Mutating a minibinder against a DUF1657 domain-containing protein from Bacillota

Target sequence: MPGGDDSMTIASNVKQTLASLEGAKATMEMYGQISQEEGARQTFRRNAQRLEEVLELLRQRLQTLELEEPQYKGF

Starting binder: MSLKELKKEMKKKAKKILSELVKAAKQLVEIVKDLIDEIEEKVGSDPIKAMAKQLGRNELKEIKIAIADLKKEEAELEEEE

Predicted complex (target, then binder):
Amino acid sequence: MPGGDDSMTIASNVKQTLASLEGAKATMEMYGQISQEEGARQTFRRNAQRLEEVLELLRQRLQTLELEEPQYKGF
Amino acid sequence: MSLKELKKEMKKKAKKILSELVKAAKQLVEIVKDLIDEIEEKVGSDPIKAMAKQLGRNELKEIKIAIADLKKEEAELEEEE
Repeated sequence: MPGGDDSMTIASNVKQTLASLEGAKATMEMYGQISQEEGARQTFRRNAQRLEEVLELLRQRLQTLELEEPQYKGF
Repeated sequence: MSLKELKKEMKKKAKKILSELVKAAKQLVEIVKDLIDEIEEKVGSDPIKAMAKQLGRNELKEIKIAIADLKKEEAELEEEE
């Protein structure tokens, strides 16, 4: 187990996952613009919005962790 | 408040926030699972269907790894030292 650097590792891992999901959301938004079928475009746009809603929750929790528990600030 | 009590209070707050992160990540798992199912059901012959499903599966894998890491950190706070 990393000793005093556990907070850097866990915060970094969560931030990397957030970044990956933000990229996936952007890709879904692109699919919502370029898909040939209206049903497909709506499906991608609707699900990009669902992702954003939970991503915002995750961002807020991570911000709270870093602000209130500085030992977890990764970067 | 004593230094010992302050450390205990900070540890309690950290455990609560980690637990809330796990809950949010589990909601993401369910949303991505539902997204993959909806793509399968609602996206017809569009050539990006397979790419979109694979994107969802890749994200599901990443979220599950993050959940495991958060749970490990949460458990380590309880066992600390």

All structures and binding outcomes here were computed by structure prediction, and none was measured experimentally.

1. The first candidate changed the binder's leucine 21 to glutamate, isoleucine 39 to tyrosine and aspartate 46 to proline. Leu21 had packed against target Arg61 and Leu62, Ile39 against target Phe44, and Asp46 against target Ser35, with a hydrogen bond to the target's Gln36 backbone. Predicted binding fell far below that of the starting design, which remained the parent. No reliable complex emerged. Burying a charge, crowding Phe44 or losing the loop's hydrogen bond could each have contributed.

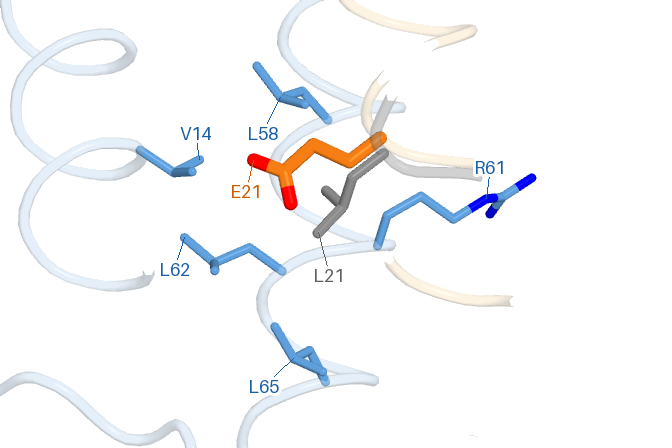
Leucine 21 to glutamate, laid onto the parent's pose near target Arg61 and Leu62, with the old side chain gray, the new one orange and target residues blue. Only one of the repeated predictions is pictured each time, with dashes for its possible hydrogen bonds; the text counts only contacts that most of the models share.

2. Binder leucine 55 went to phenylalanine and glutamate 76 to aspartate. Leu55 had rested on target Ala24, Thr27 and Met28, while Glu76 lay near the like-charged target Asp6. Predicted affinity dropped sharply, and the parent stayed. Phe55 lost Met28, Asp76 made no lasting contact, and binder Ala24 lost target Leu57. The ring may have fitted poorly against that helix, though it was not tested alone.

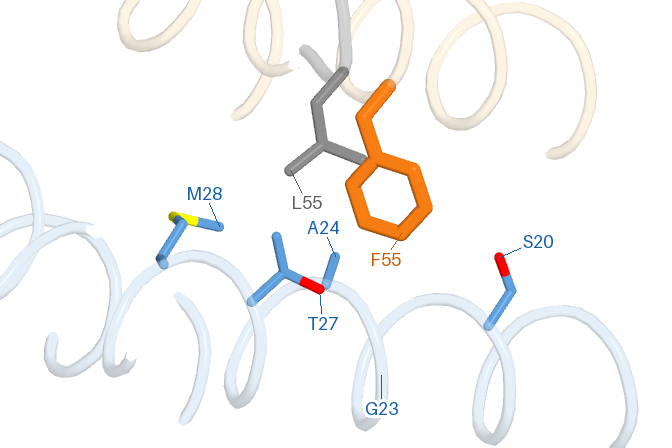
Leucine 55 to phenylalanine, with target Ala24, Thr27 and Met28.

3. Binder alanine 52 became isoleucine and glutamate 62 became lysine. Ala52 had sat against target Tyr31 and Phe44, and Glu62 had only grazed target Thr17 and Ser20. The modelled complex was far less stable, so both mutations were dropped. No dependable pose was found. A branched side chain plausibly lacked room beside the two rings, but the charge reversal could not be excluded.

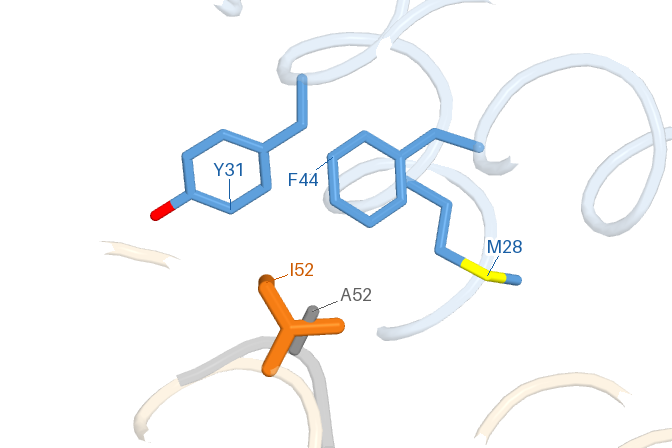
Alanine 52 to isoleucine, with target Met28, Tyr31 and Phe44.

4. Binder asparagine 58, which had no consistent target contact, was mutated to lysine. Predicted binding was level with the parent's, and the parent was kept. Lys58 formed a hydrogen bond to target Ser20, and binder Asp69 gained target Ile10. A hydrogen bond at the edge of an interface competes with water, which may explain the lack of benefit.

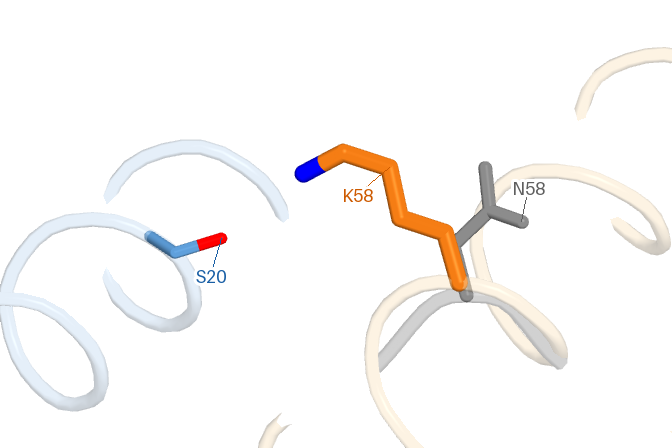
Asparagine 58 to lysine, with target Ser20.

5. Binder glutamate 59 was changed to isoleucine. It had hydrogen-bonded to target Ser20 and packed against that residue, Leu21 and Ala24. Computed affinity held steady, and the mutation was not adopted. Ile59 kept Leu21 and Ala24 but lost Ser20. New contacts elsewhere, including a hydrogen bond from binder Asp46 to target Ser35, may have offset the loss.

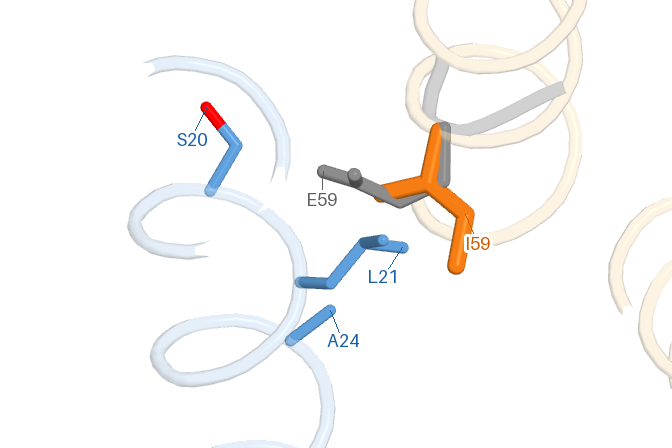
Glutamate 59 to isoleucine, with target Ser20, Leu21 and Ala24.

6. This candidate combined binder isoleucine 31 to histidine, lysine 72 to arginine and leucine 77 to valine. Ile31 had packed against target Arg50, Leu51 and Val54, Lys72 had no stable partner, and Leu77 had brushed target Tyr72. The complex was predicted to be less stable, and the parent stood. His31 retained only Val54, while contacts at the other two positions were unchanged. A polar ring on this largely hydrophobic patch was the likeliest cause.

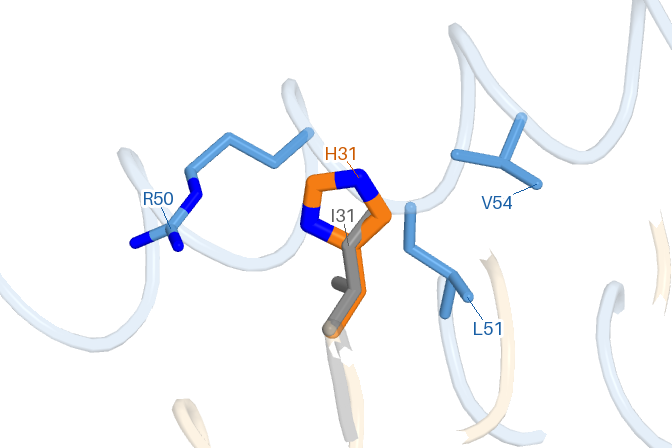
Isoleucine 31 to histidine, with target Arg50, Leu51 and Val54.

7. Binder methionine 10 went to glutamine and leucine 35 to phenylalanine. Met10 had scarcely reached target Glu69, and Leu35 had lain against target Met28 and Asn47. Predicted binding rose above the parent's, and this candidate became the parent. Gln10 remained marginal, whereas Phe35 kept both partners and added target Phe44, although binder Leu55 lost Met28. Aromatic packing probably helped, but neither mutation was isolated.

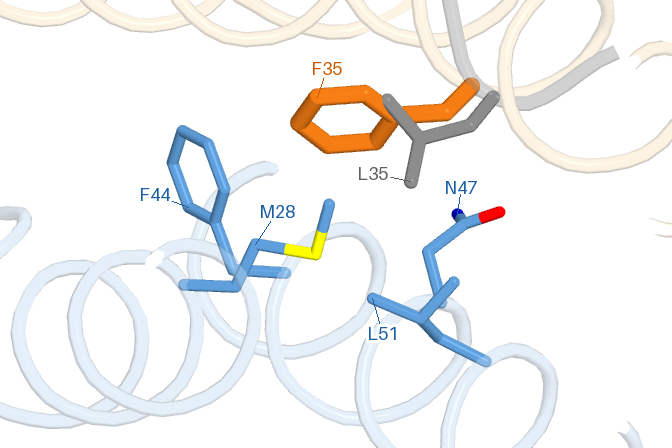
Leucine 35 to phenylalanine, with target Met28, Phe44 and Asn47.

8. The mutations were binder leucine 18 to alanine, leucine 70 to isoleucine and leucine 77 to isoleucine. Leu70 had packed against target Ile10 and Val14. Leu18 had lightly touched target Leu65 and Tyr72, and Leu77 that same tyrosine. Predicted affinity was about unchanged, and the parent was retained. All three new residues only skimmed the target, each near Ile10. Binder Leu21 gained target Val14 and binder Glu73 gained target Thr9, perhaps compensating for looser packing at position 70.

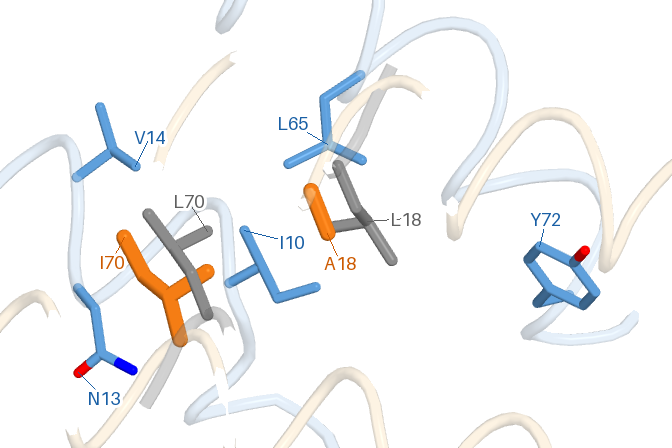
Leucine 70 to isoleucine and leucine 18 to alanine, with target Ile10, Val14, Leu65 and Tyr72.

9. Binder lysine 13 became glutamate, glutamine 27 became methionine and glutamate 38 became proline. Lys13 had grazed target Glu69, Gln27 had rested on target Val54, and Glu38 had packed against target Thr43 and hydrogen-bonded to target Asn47. The modelled complex was much less stable, and the candidate was discarded. It had no trustworthy pose. Proline probably disrupted the first helix as well as removing the hydrogen bond, and Glu13 may have repelled nearby target glutamates.

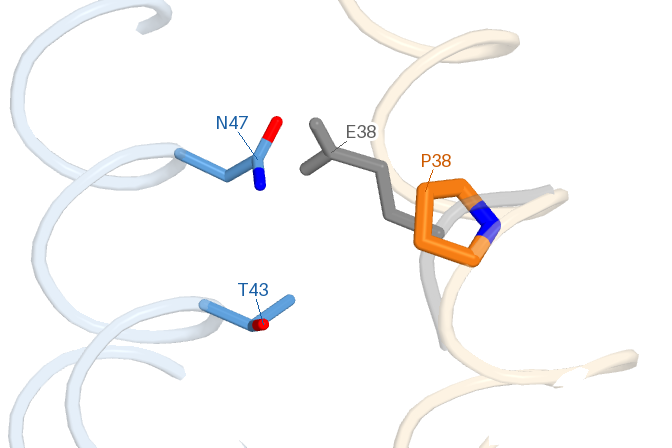
Glutamate 38 to proline, laid onto the parent's pose near target Thr43 and Asn47.

10. Binder glutamate 38, the partner of target Thr43 and Asn47, was changed alone to arginine. Predicted binding fell below the parent's, so glutamate stayed. Arg38 lost the hydrogen bond and hardly reached Thr43. It also brought positive charge near target Arg46, which had formed a salt bridge with Glu38 in the starting design. The site appeared to prefer an acidic hydrogen-bond acceptor.

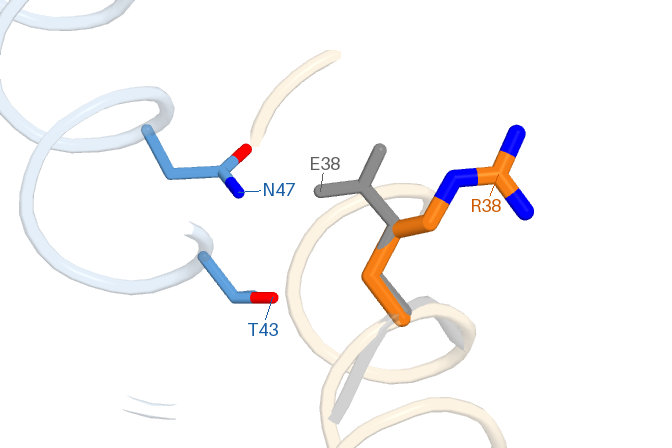
Glutamate 38 to arginine, with target Thr43 and Asn47.

11. Binder glutamate 62, in faint contact with target Thr17 and Ser20, was mutated to leucine. Predicted affinity went up, and the candidate became the parent. Leu62 touched the same residues just as faintly, while binder Ile17 gained target Arg61 and binder Ala14 lost target Tyr72. These contacts did not explain the gain. Removing a charge or stabilizing the second helix may have helped.

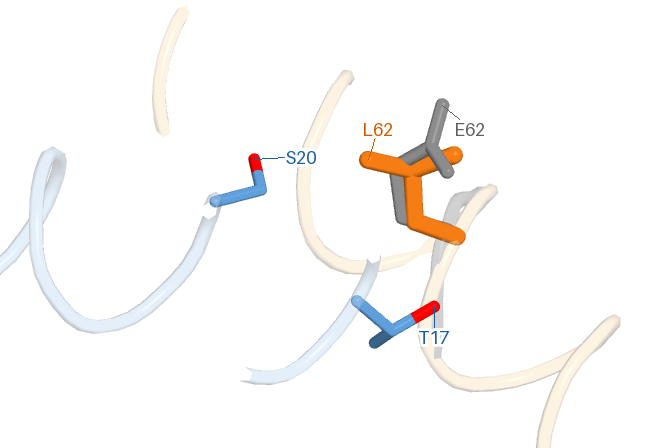
Glutamate 62 to leucine, with target Thr17 and Ser20.

12. Binder lysine 72, which had no persistent target contact, went to glutamate. The modelled complex was about as stable as before, and the parent was kept. Glu72 found no partner either, so the charge here probably mattered little.

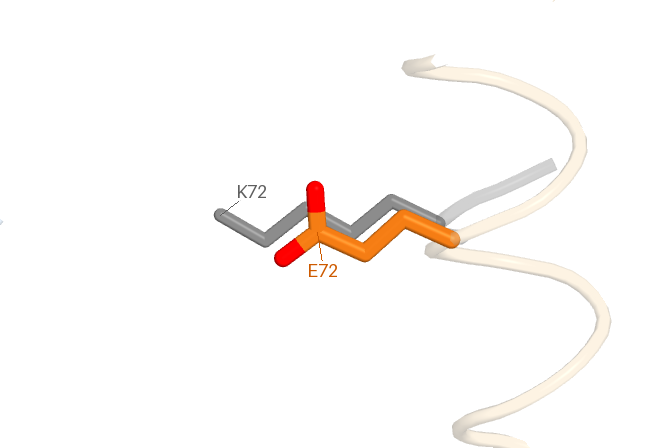
Lysine 72 to glutamate, with no target residue close enough to draw.

13. Binder leucine 21 was changed to methionine, isoleucine 39 to valine and aspartate 69 to leucine. Leu21 had packed against target Leu58, Arg61 and Leu62, Ile39 against target Phe44, and Asp69 had hydrogen-bonded to target Asn13. Predicted binding surpassed the parent's, and all three mutations were carried forward. Met21 kept its partners and added target Val14 and Leu65, Val39 still met Phe44, and Leu69 packed against Asn13. Binder Ala14 and Leu18 gained target Tyr72 and Leu65 respectively, while binder Ile48 lost target Ser35. Flexible methionine plausibly filled the hydrophobic pocket more fully, though its share could not be separated.

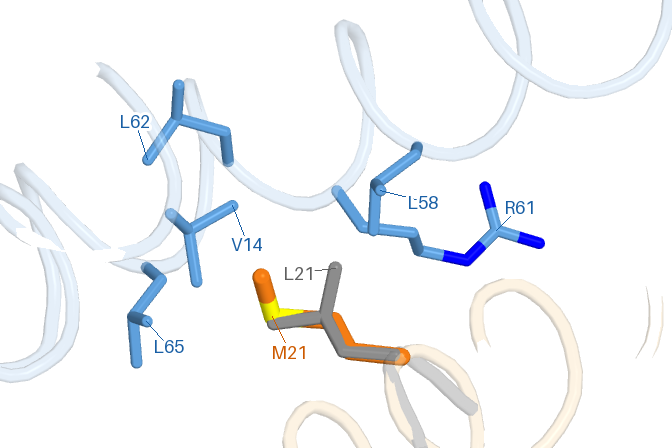
Leucine 21 to methionine, with target Val14, Leu58, Arg61, Leu62 and Leu65.

14. Binder glutamate 80, near the C-terminus and without a regular target contact, became methionine. Computed affinity stayed about the same, and the parent remained. Met80 also failed to engage the target, presumably lying too far from it.

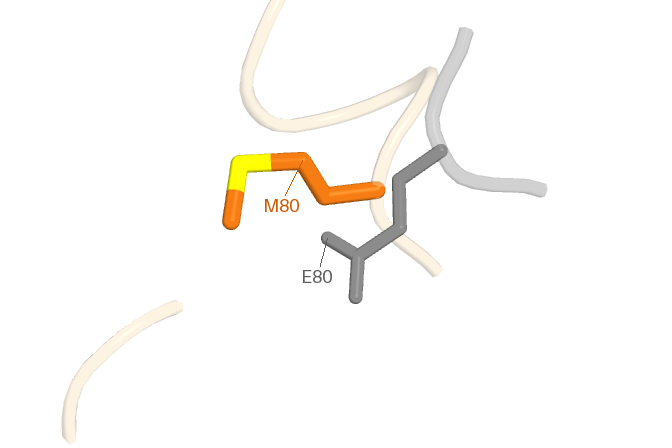
Glutamate 80 to methionine, with no target residue within drawing range.

15. Binder glutamate 59 to isoleucine was tried on the current parent, where Glu59 still hydrogen-bonded to target Ser20 and packed against it, Leu21 and Ala24. The predicted complex was less stable, and glutamate was retained. Ile59 again lost Ser20. Binder Ala14 and Leu28 exchanged old partners for new ones, and binder Ile31 lost target Val54. Unlike in candidate 5, the surrounding changes apparently did not make up for the missing hydrogen bond.

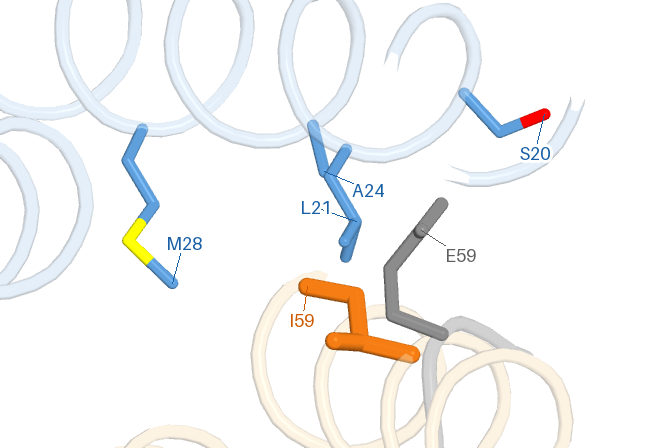
Glutamate 59 to isoleucine, with target Ser20, Leu21, Ala24 and Met28.

16. Binder valine 32 went to phenylalanine and phenylalanine 35 to tyrosine. Val32 had just reached target Leu51, and Phe35 had packed against target Met28, Phe44 and Asn47. Predicted binding was level with the parent's, and neither mutation was kept. Tyr35 preserved those contacts, and Phe32 packed against target Leu21, Met28 and Leu51. However, binder Leu18 lost target Leu65, binder Leu28 lost target Leu55, and binder Lys42 approached the like-charged target Arg46, possibly cancelling the added packing.

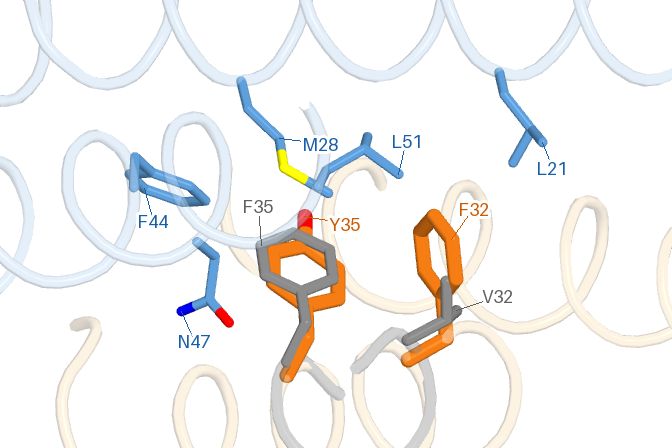
Phenylalanine 35 to tyrosine and valine 32 to phenylalanine, with target Leu21, Met28, Phe44, Asn47 and Leu51.

The best design was candidate 13, with far better predicted binding than the start and a confidently modelled interface. It carried Gln10, Met21, Phe35, Val39, Leu62 and Leu69.

Final binder: MSLKELKKEQKKKAKKILSEMVKAAKQLVEIVKDFIDEVEEKVGSDPIKAMAKQLGRNELKLIKIAIALLKKEEAELEEEE

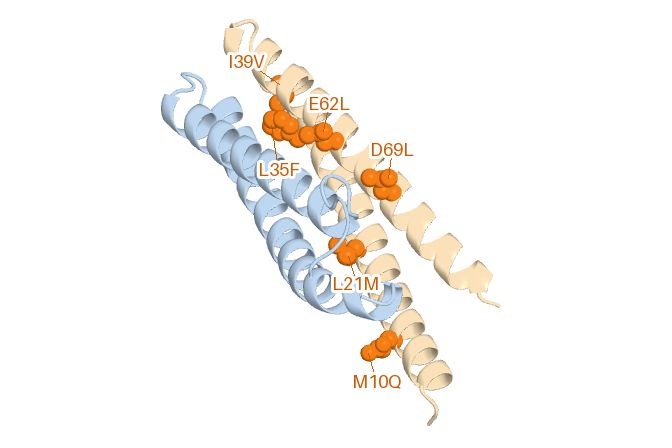
The final complex, with the target pale blue, the binder pale orange and side chains that differ from the start as orange spheres.

Overall, the predictions favored two binder helices laying hydrophobic side chains along the target's helices. On the first, Ile17, Met21, Leu28 and Ile31 covered the target surface from Leu51 to Leu65, with methionine reaching furthest at position 21. An aromatic residue at 35 and aliphatic ones at 39 and 43 met target Phe44. On the second, Ile48 and the small Ala52 faced target Tyr31 and Phe44, Leu55 faced target Ala24 and Thr27, and Leu70 faced target Ile10 and Val14. Uncharged leucine was preferred to glutamate at the peripheral position 62.

The predictions also favored keeping binder Glu38 for target Arg46 and Asn47 and, depending on the parent, Glu59 for target Ser20. Binder Glu20, Asp34 and Glu73 formed salt bridges with target Arg61, Arg50 and Lys73 respectively, though none was mutated. The clearest thing to avoid was arginine at 38. Candidates with several mutations also cautioned against charged or polar residues at 21 and 31, extra bulk at 39, 52 and 55, and proline at 38 or 46. Single mutations at 58, 72 and 80 made little predicted difference.